# Substitutions in a nanobody against cytochrome c oxidase assembly factor 6

The target was cytochrome c oxidase assembly factor 6 from Debaryomycetaceae: MGLFSGLTEVTVAPDKAQRVKCWDKRDRFFQCLDEHYIDNSLDKKELAKVNDKCGEIKKEFEEDCAASWVKYFQEKRFNDLVRQRYIAKLESEGAQPLPFKIEGVKK

The starting binder was a nanobody, numbered sequentially along its chain: QVQLVESGGGLVQSGDSLRLSCTASGRTSGIDIMGWYRQAPGKRRELVADISTSGTTSYADSVKGRFTISRDNTKDTVYLQMNSLKPEDTAVYYCNAWDFDRELEYWGKGTQVTVSS

Predicted complex (target, then binder):
Amino acid sequence: MGLFSGLTEVTVAPDKAQRVKCWDKRDRFFQCLDEHYIDNSLDKKELAKVNDKCGEIKKEFEEDCAASWVKYFQEKRFNDLVRQRYIAKLESEGAQPLPFKIEGVKK
Amino acid sequence: QVQLVESGGGLVQSGDSLRLSCTASGRTSGIDIMGWYRQAPGKRRELVADISTSGTTSYADSVKGRFTISRDNTKDTVYLQMNSLKPEDTAVYYCNAWDFDRELEYWGKGTQVTVSS
Repeated sequence: MGLFSGLTEVTVAPDKAQRVKCWDKRDRFFQCLDEHYIDNSLDKKELAKVNDKCGEIKKEFEEDCAASWVKYFQEKRFNDLVRQRYIAKLESEGAQPLPFKIEGVKK
Repeated sequence: QVQLVESGGGLVQSGDSLRLSCTASGRTSGIDIMGWYRQAPGKRRELVADISTSGTTSYADSVKGRFTISRDNTKDTVYLQMNSLKPEDTAVYYCNAWDFDRELEYWGKGTQVTVSS
């Protein structure tokens, strides 16, 4: 029978505790990046600062998460920041369209 | 509501190759990572390989250099090319996908790979 017949059919998921550790270390690393105003932790120009200010927690994050997850979470964080700032810019100019339109040149 | 359908499993001889495929259907736009896990009789399920939408991969040490994961973004499909198969690769191989924003994990029903000596 195993753990539960439904779980054996669907499969036993990987150790939940390890995933909780991965996400905890991600969140701690991201908090460190926020505290040091680092937006793109994958940018080559920022790597020295990331390693200097956040290197210890970065190592823990990389140890507890698969490599694909480590890179993807950082890509997603930066993309989300860019999108959030773009939306905030639009909202601060609430009554105005963006100054650059694709087809706004016609007379 | 994502469904994952695996194909390509079977019985092969040691040294042979197989290619597994997994196609996602349904609300697939939120899927961040797709990959393969395997479970041999009496063992825990283990990661074999995964790949993100940007193409970054992870591999278990036991398969590095022999297995290659790839993704066809136009078809919501991932492939696992398995070369130089060994009897210890015998397992049920499960497709897996994550939607991190929704905190949802999806699994396929699995496909059997059996490698005889």

All structures and binding outcomes were computed, and experiments might show otherwise.

(1) S54H+T56V gave a decline in predicted affinity from the starting nanobody, which remained the current lead. In CDR2, His54 kept the serine's hydrogen bond to target Glu75 and added packing against Tyr72 and Glu75. Val56, like the threonine, lay against target Ser68 and Lys71. The binder shifted, and these contacts did not explain the decline.

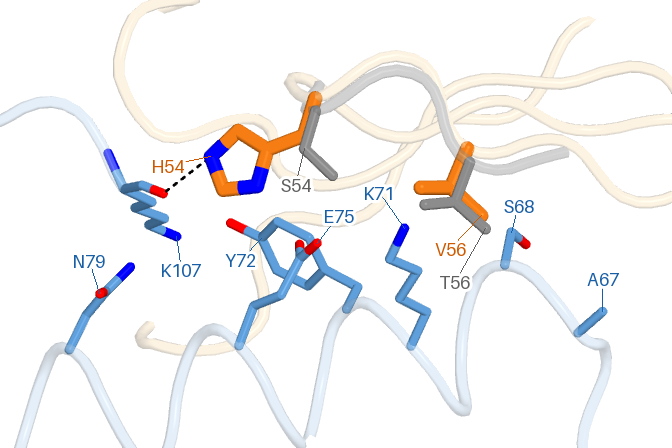
S54H+T56V near target Ser68, Lys71, Tyr72 and Glu75, with old side chains gray, new ones orange and target residues blue. In every panel, a dashed line is a polar contact in that particular model; the text counts only contacts that most of the models share.

(2) Computed against the current lead, T57S+E103F was positive for binding and was carried forward. Binder residue 57 only grazed the target in either form. In CDR3, Glu103 had lacked a stable contact, whereas Phe103 met target Trp23 in a shifted pose. Aromatic packing was a plausible cause, although the pair was not separated here.

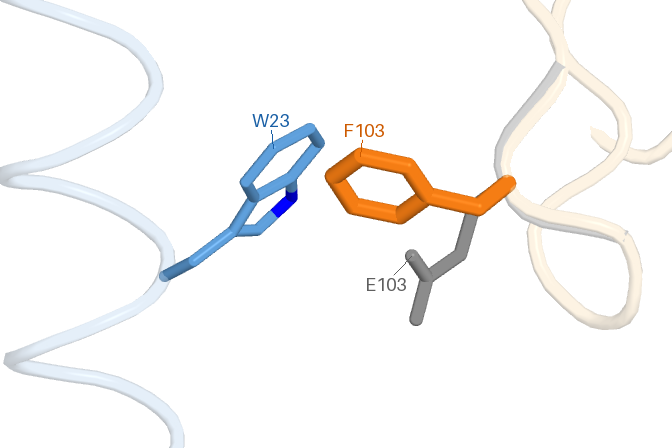
E103F beside target Trp23, with the old binder superimposed on the new pose.

(3) Modelled binding after I33F+E105D was better than that of the current lead, and both substitutions were kept. In CDR1, Phe33 retained the isoleucine's contacts with target Trp69 and Tyr72 and also reached Ser68. Asp105 in CDR3 preserved the salt bridge to target Arg19. The binder moved, gaining framework contacts with target Val10, Val12 and Ala13 but losing hydrogen bonds to Arg19 and Trp69. Neither substitution could be credited alone.

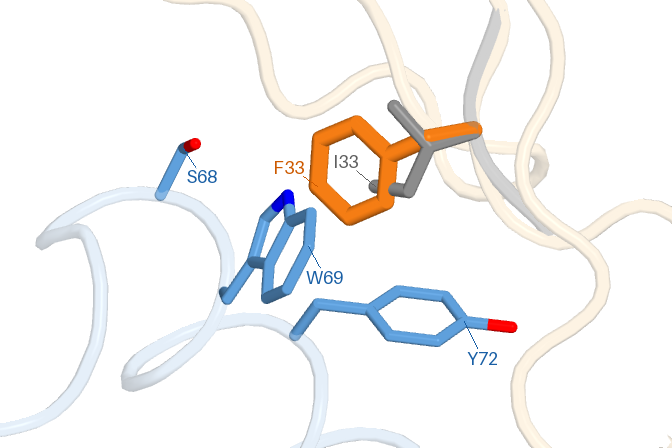
I33F among target Ser68, Trp69 and Tyr72, with the old binder superimposed on the new pose.

(4) After the reversion F103E, predicted affinity was much lower. The current lead's Phe103 rested against target Lys16, Arg19, Val20 and Trp23, and glutamate kept only the last of these. Despite its positive charges, this target helix appeared to favor a ring that could cover its nonpolar atoms.

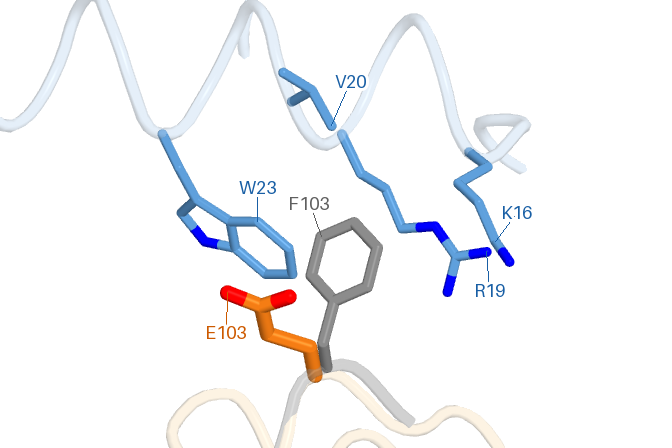
F103E beside target Lys16, Arg19, Val20 and Trp23.

(5) Next to the current lead, the S58M design was predicted to bind equally well, and it was not adopted. Ser58 in CDR2 grazed target Ser68, and methionine extended this marginal contact to Ala66 and Ala67, probably burying too little surface to matter.

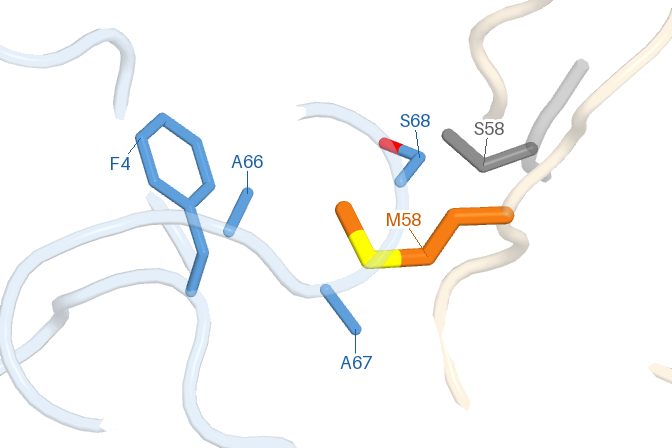
S58M near target Ala66, Ala67 and Ser68.

(6) T56L+D105E gave a large decline in predicted affinity from the current lead. Leu56 reached beyond the threonine's partner, target Lys71, to Tyr72 and Glu75, while Glu105 still paired with target Arg19. The pose changed, and framework Arg44 and Leu47 lost their hold on target Val12 and Thr11, which may have outweighed the added contacts.

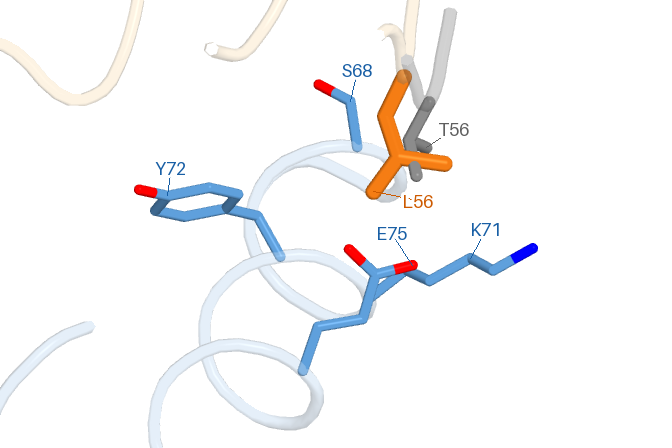
T56L near target Lys71, Tyr72 and Glu75.

(7) Computed against the current lead, I31L+F103Y was strongly negative for binding. Residue 31 in CDR1 made no lasting contact before or after. Tyr103 stayed on target Trp23 and hydrogen-bonded to Arg26 and Asp27, but left Lys16, Arg19 and Val20. The hydroxyl may have drawn the ring from its nonpolar seat, although an effect of Leu31 was not excluded.

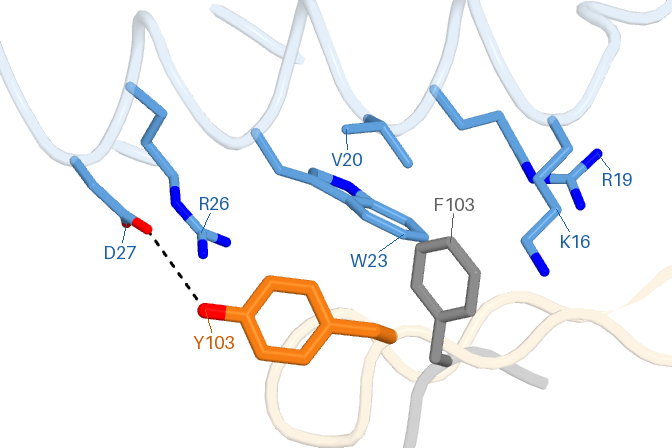
F103Y among target Lys16, Arg19, Val20, Trp23, Arg26 and Asp27.

(8) Modelled binding after S54H was better than that of the current lead, which this design replaced. Histidine preserved the hydrogen bond to target Glu75 and laid its ring against Tyr72, Glu75 and Lys76, apparently adding packing at no polar cost. The decline in design 1 therefore probably reflected Val56 or the earlier sequence background.

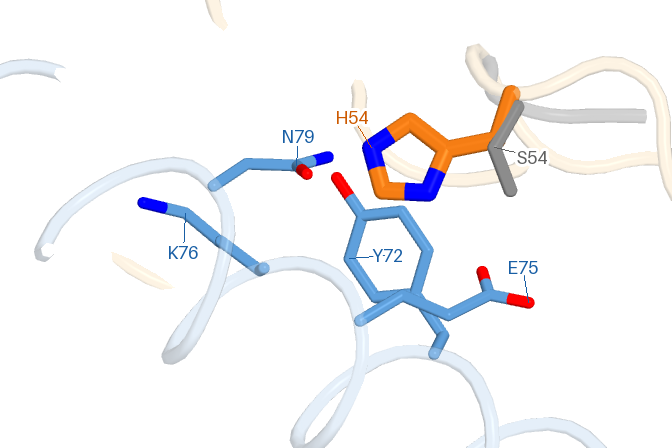
S54H beside target Tyr72, Glu75 and Lys76.

(9) After S58D, predicted affinity was much lower than the current lead's. Aspartate pressed more closely on target Ser68 than serine had, while binder His54 lost its hydrogen bond and packing with target Glu75. That loss, or the cost of partly burying a charge, may have been responsible.

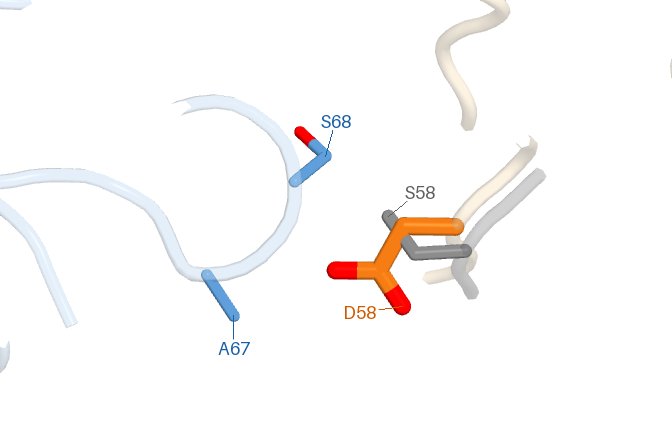
S58D beside target Ala67 and Ser68.

(10) Next to the current lead, the F33Y+H54Y design was predicted to bind about as well, and it was not kept. Tyr33 held target Trp69 and Tyr72 but lost Ser68. Tyr54 packed as histidine had, with its hydrogen bond going to target Asn79 instead of Glu75. Both sites seemed to accept another aromatic ring, though opposing effects could have cancelled.

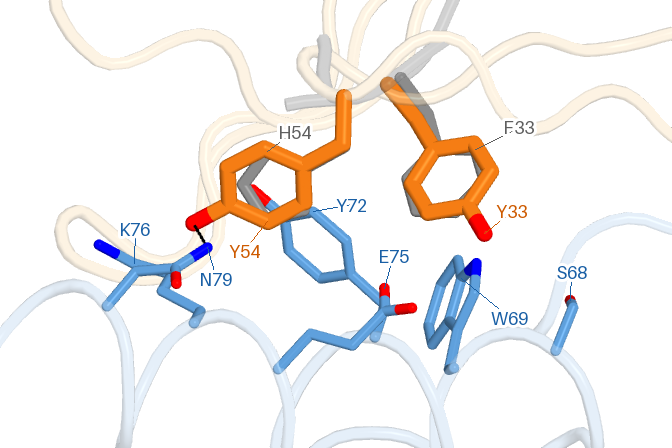
F33Y+H54Y near target Trp69, Tyr72, Glu75, Lys76 and Asn79.

(11) F33V+H54V gave a steep decline in predicted affinity from the current lead. Val33 only brushed target Trp69, and Val54 scarcely reached target Tyr72 and Glu75, forming no hydrogen bond. The valines were probably too short to replace the rings along this helix, but their separate costs were unknown.

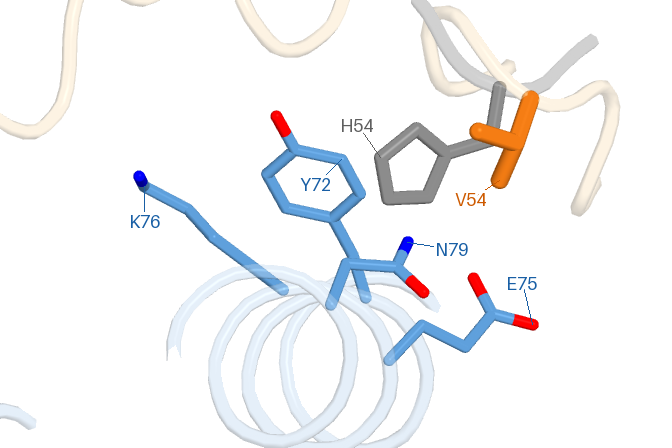
H54V near target Tyr72, Glu75 and Lys76.

(12) Computed against the current lead, D32G was strongly negative for binding. Asp32 in CDR1 had both hydrogen-bonded to and packed against target Tyr72. The glycine design could not be placed reliably on the target, so loss of that anchor and a more flexible loop remained only possible explanations.

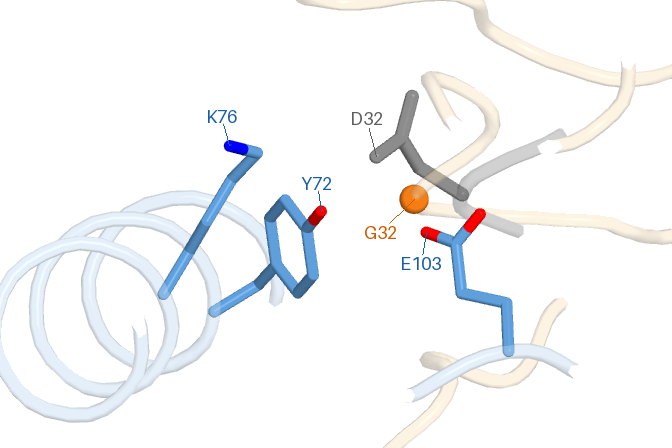
D32G with target Tyr72, Lys76 and Glu103.

(13) Modelled binding after D32I+S58A was far worse than that of the current lead. No dependable complex emerged. The isoleucine side chain could not supply Asp32's hydrogen bond to target Tyr72, which seemed a likelier cause than trimming the peripheral binder Ser58.

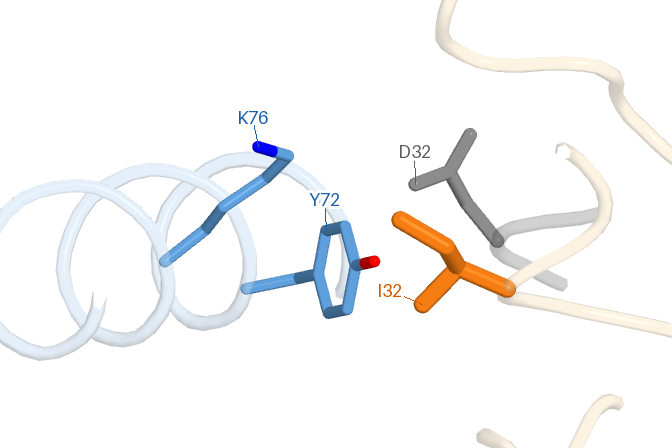
D32I near target Tyr72 and Lys76, with the variant superimposed on the earlier pose.

(14) After W98K+F103D, predicted affinity was much lower. Trp98 in CDR3 had lain against target Pro14, Arg19 and Trp69; lysine kept only the Trp69 packing and brought a like charge near Arg19. Asp103 traded the phenylalanine's broad packing for a salt bridge to that arginine. The binder shifted and lost framework contacts with target Val10 to Val12. Lost aromatic surface and repulsion could both have contributed.

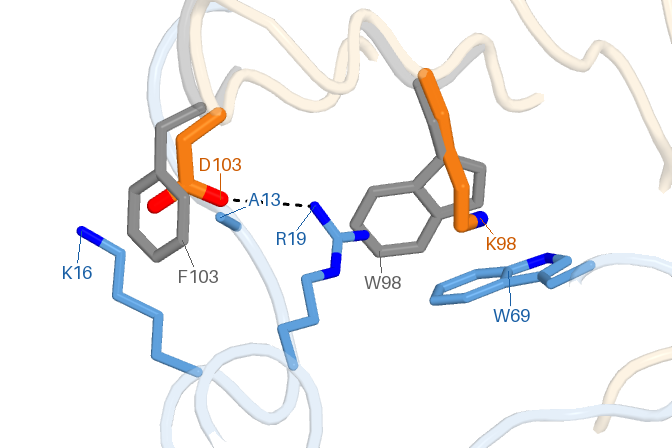
W98K+F103D near target Lys16, Arg19 and Trp69, with the old binder superimposed on the new pose.

(15) Next to the current lead, the S58N design was predicted to bind equally well, and serine was retained. Asparagine likewise only skimmed target Ser68. Its similarity in size to aspartate suggested that charge had been the difficulty in design 9.

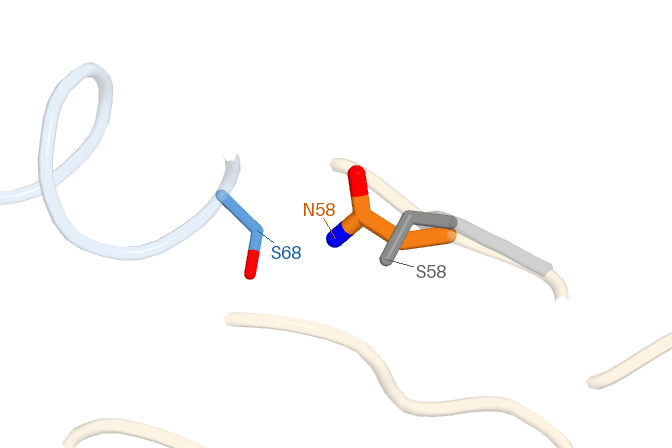
S58N beside target Ser68.

(16) D105S gave no appreciable departure from the current lead in predicted affinity and was not adopted. Serine gave up the salt bridge to target Arg19 and found no stable replacement. The ion pair apparently contributed little, as is common when water competes for the charges.

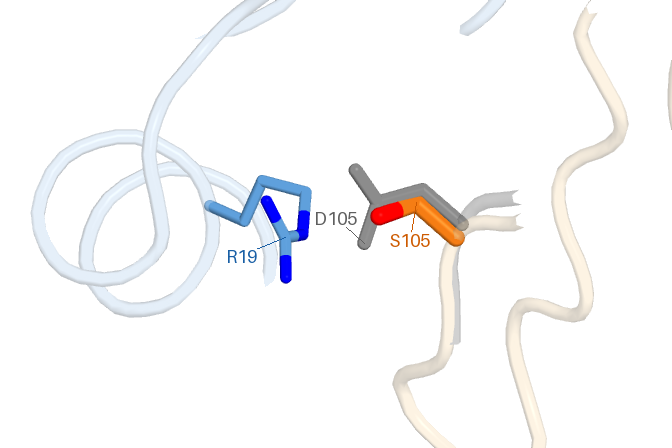
D105S near target Arg19.

(17) Computed against the current lead, D32W+D105E was strongly negative for binding. The model gave no reliable arrangement in which to assess the former contacts with target Tyr72 and Arg19. This matched the other replacements of binder Asp32, although D105E had also been part of the decline in design 6.

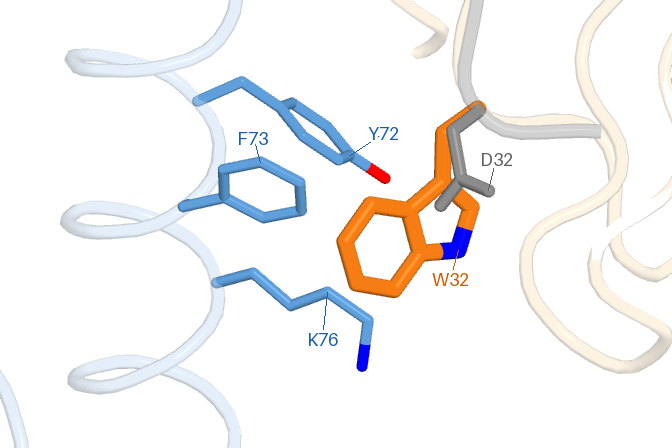
D32W near target Tyr72, Phe73 and Lys76, with the variant superimposed on the earlier pose.

(18) Modelled binding after W98Q was far worse than that of the current lead. Glutamine lost target Pro14 and made only glancing contact with Arg19 and Trp69. The binder moved, giving up framework packing on target Val10, Val12 and Ala13. The large indole thus appeared to support the wider pose as well as its own contacts.

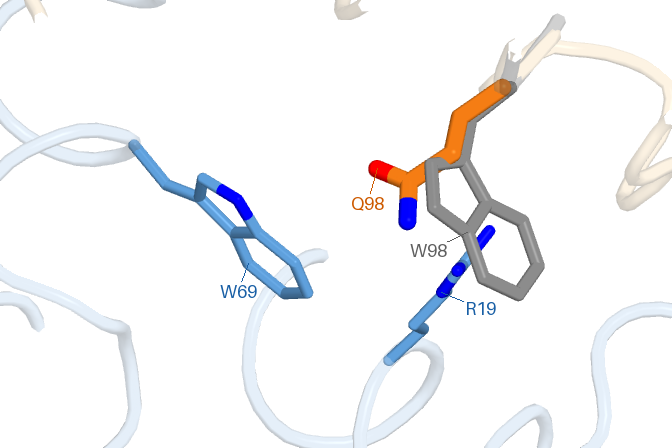
W98Q near target Arg19 and Trp69, with the old binder superimposed on the new pose.

Design 8 was the best overall. It carried I33F+S54H+T57S+E103F+E105D, had a confidently modelled interface and was predicted to bind far better than the starting nanobody. Its sequence was: QVQLVESGGGLVQSGDSLRLSCTASGRTSGIDFMGWYRQAPGKRRELVADISTHGTSSYADSVKGRFTISRDNTKDTVYLQMNSLKPEDTAVYYCNAWDFDRFLDYWGKGTQVTVSS

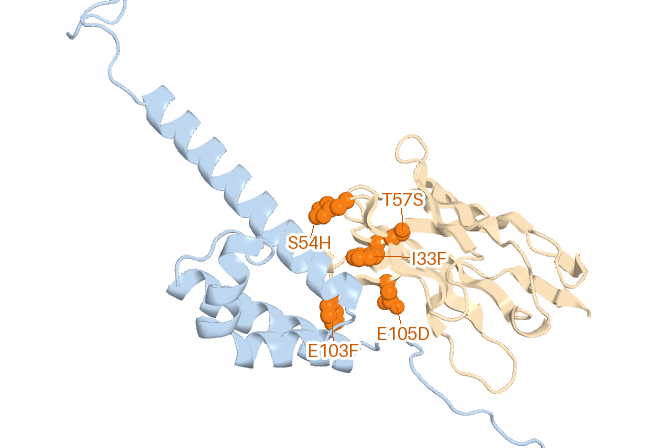
The final complex, with the target pale blue, the binder pale orange and side chains that differ from the start as orange spheres.

The predictions favored aromatic side chains against two helical stretches of the target. Binder Phe103 covered target Lys16, Arg19, Val20 and Trp23, and binder Trp98 spanned target Pro14, Arg19 and Trp69. Binder Phe100, which was never varied, also touched both stretches. Around target Tyr72, the favored binder had aspartate at 32, a ring able to hydrogen-bond at 54 and, on the evidence of paired substitutions only, an aromatic residue at 33. Framework contacts with the target loop from Val10 to Ala13 accompanied the best pose.

Binder position 58 tolerated methionine and asparagine, and the salt bridge from 105 was dispensable. The predictions disfavored replacing Asp32, placing an acid at 58 or 103, exchanging Trp98 for a polar side chain, and shortening 33 and 54 together. New hydrogen bonds or salt bridges did not rescue designs that had lost broad aromatic packing.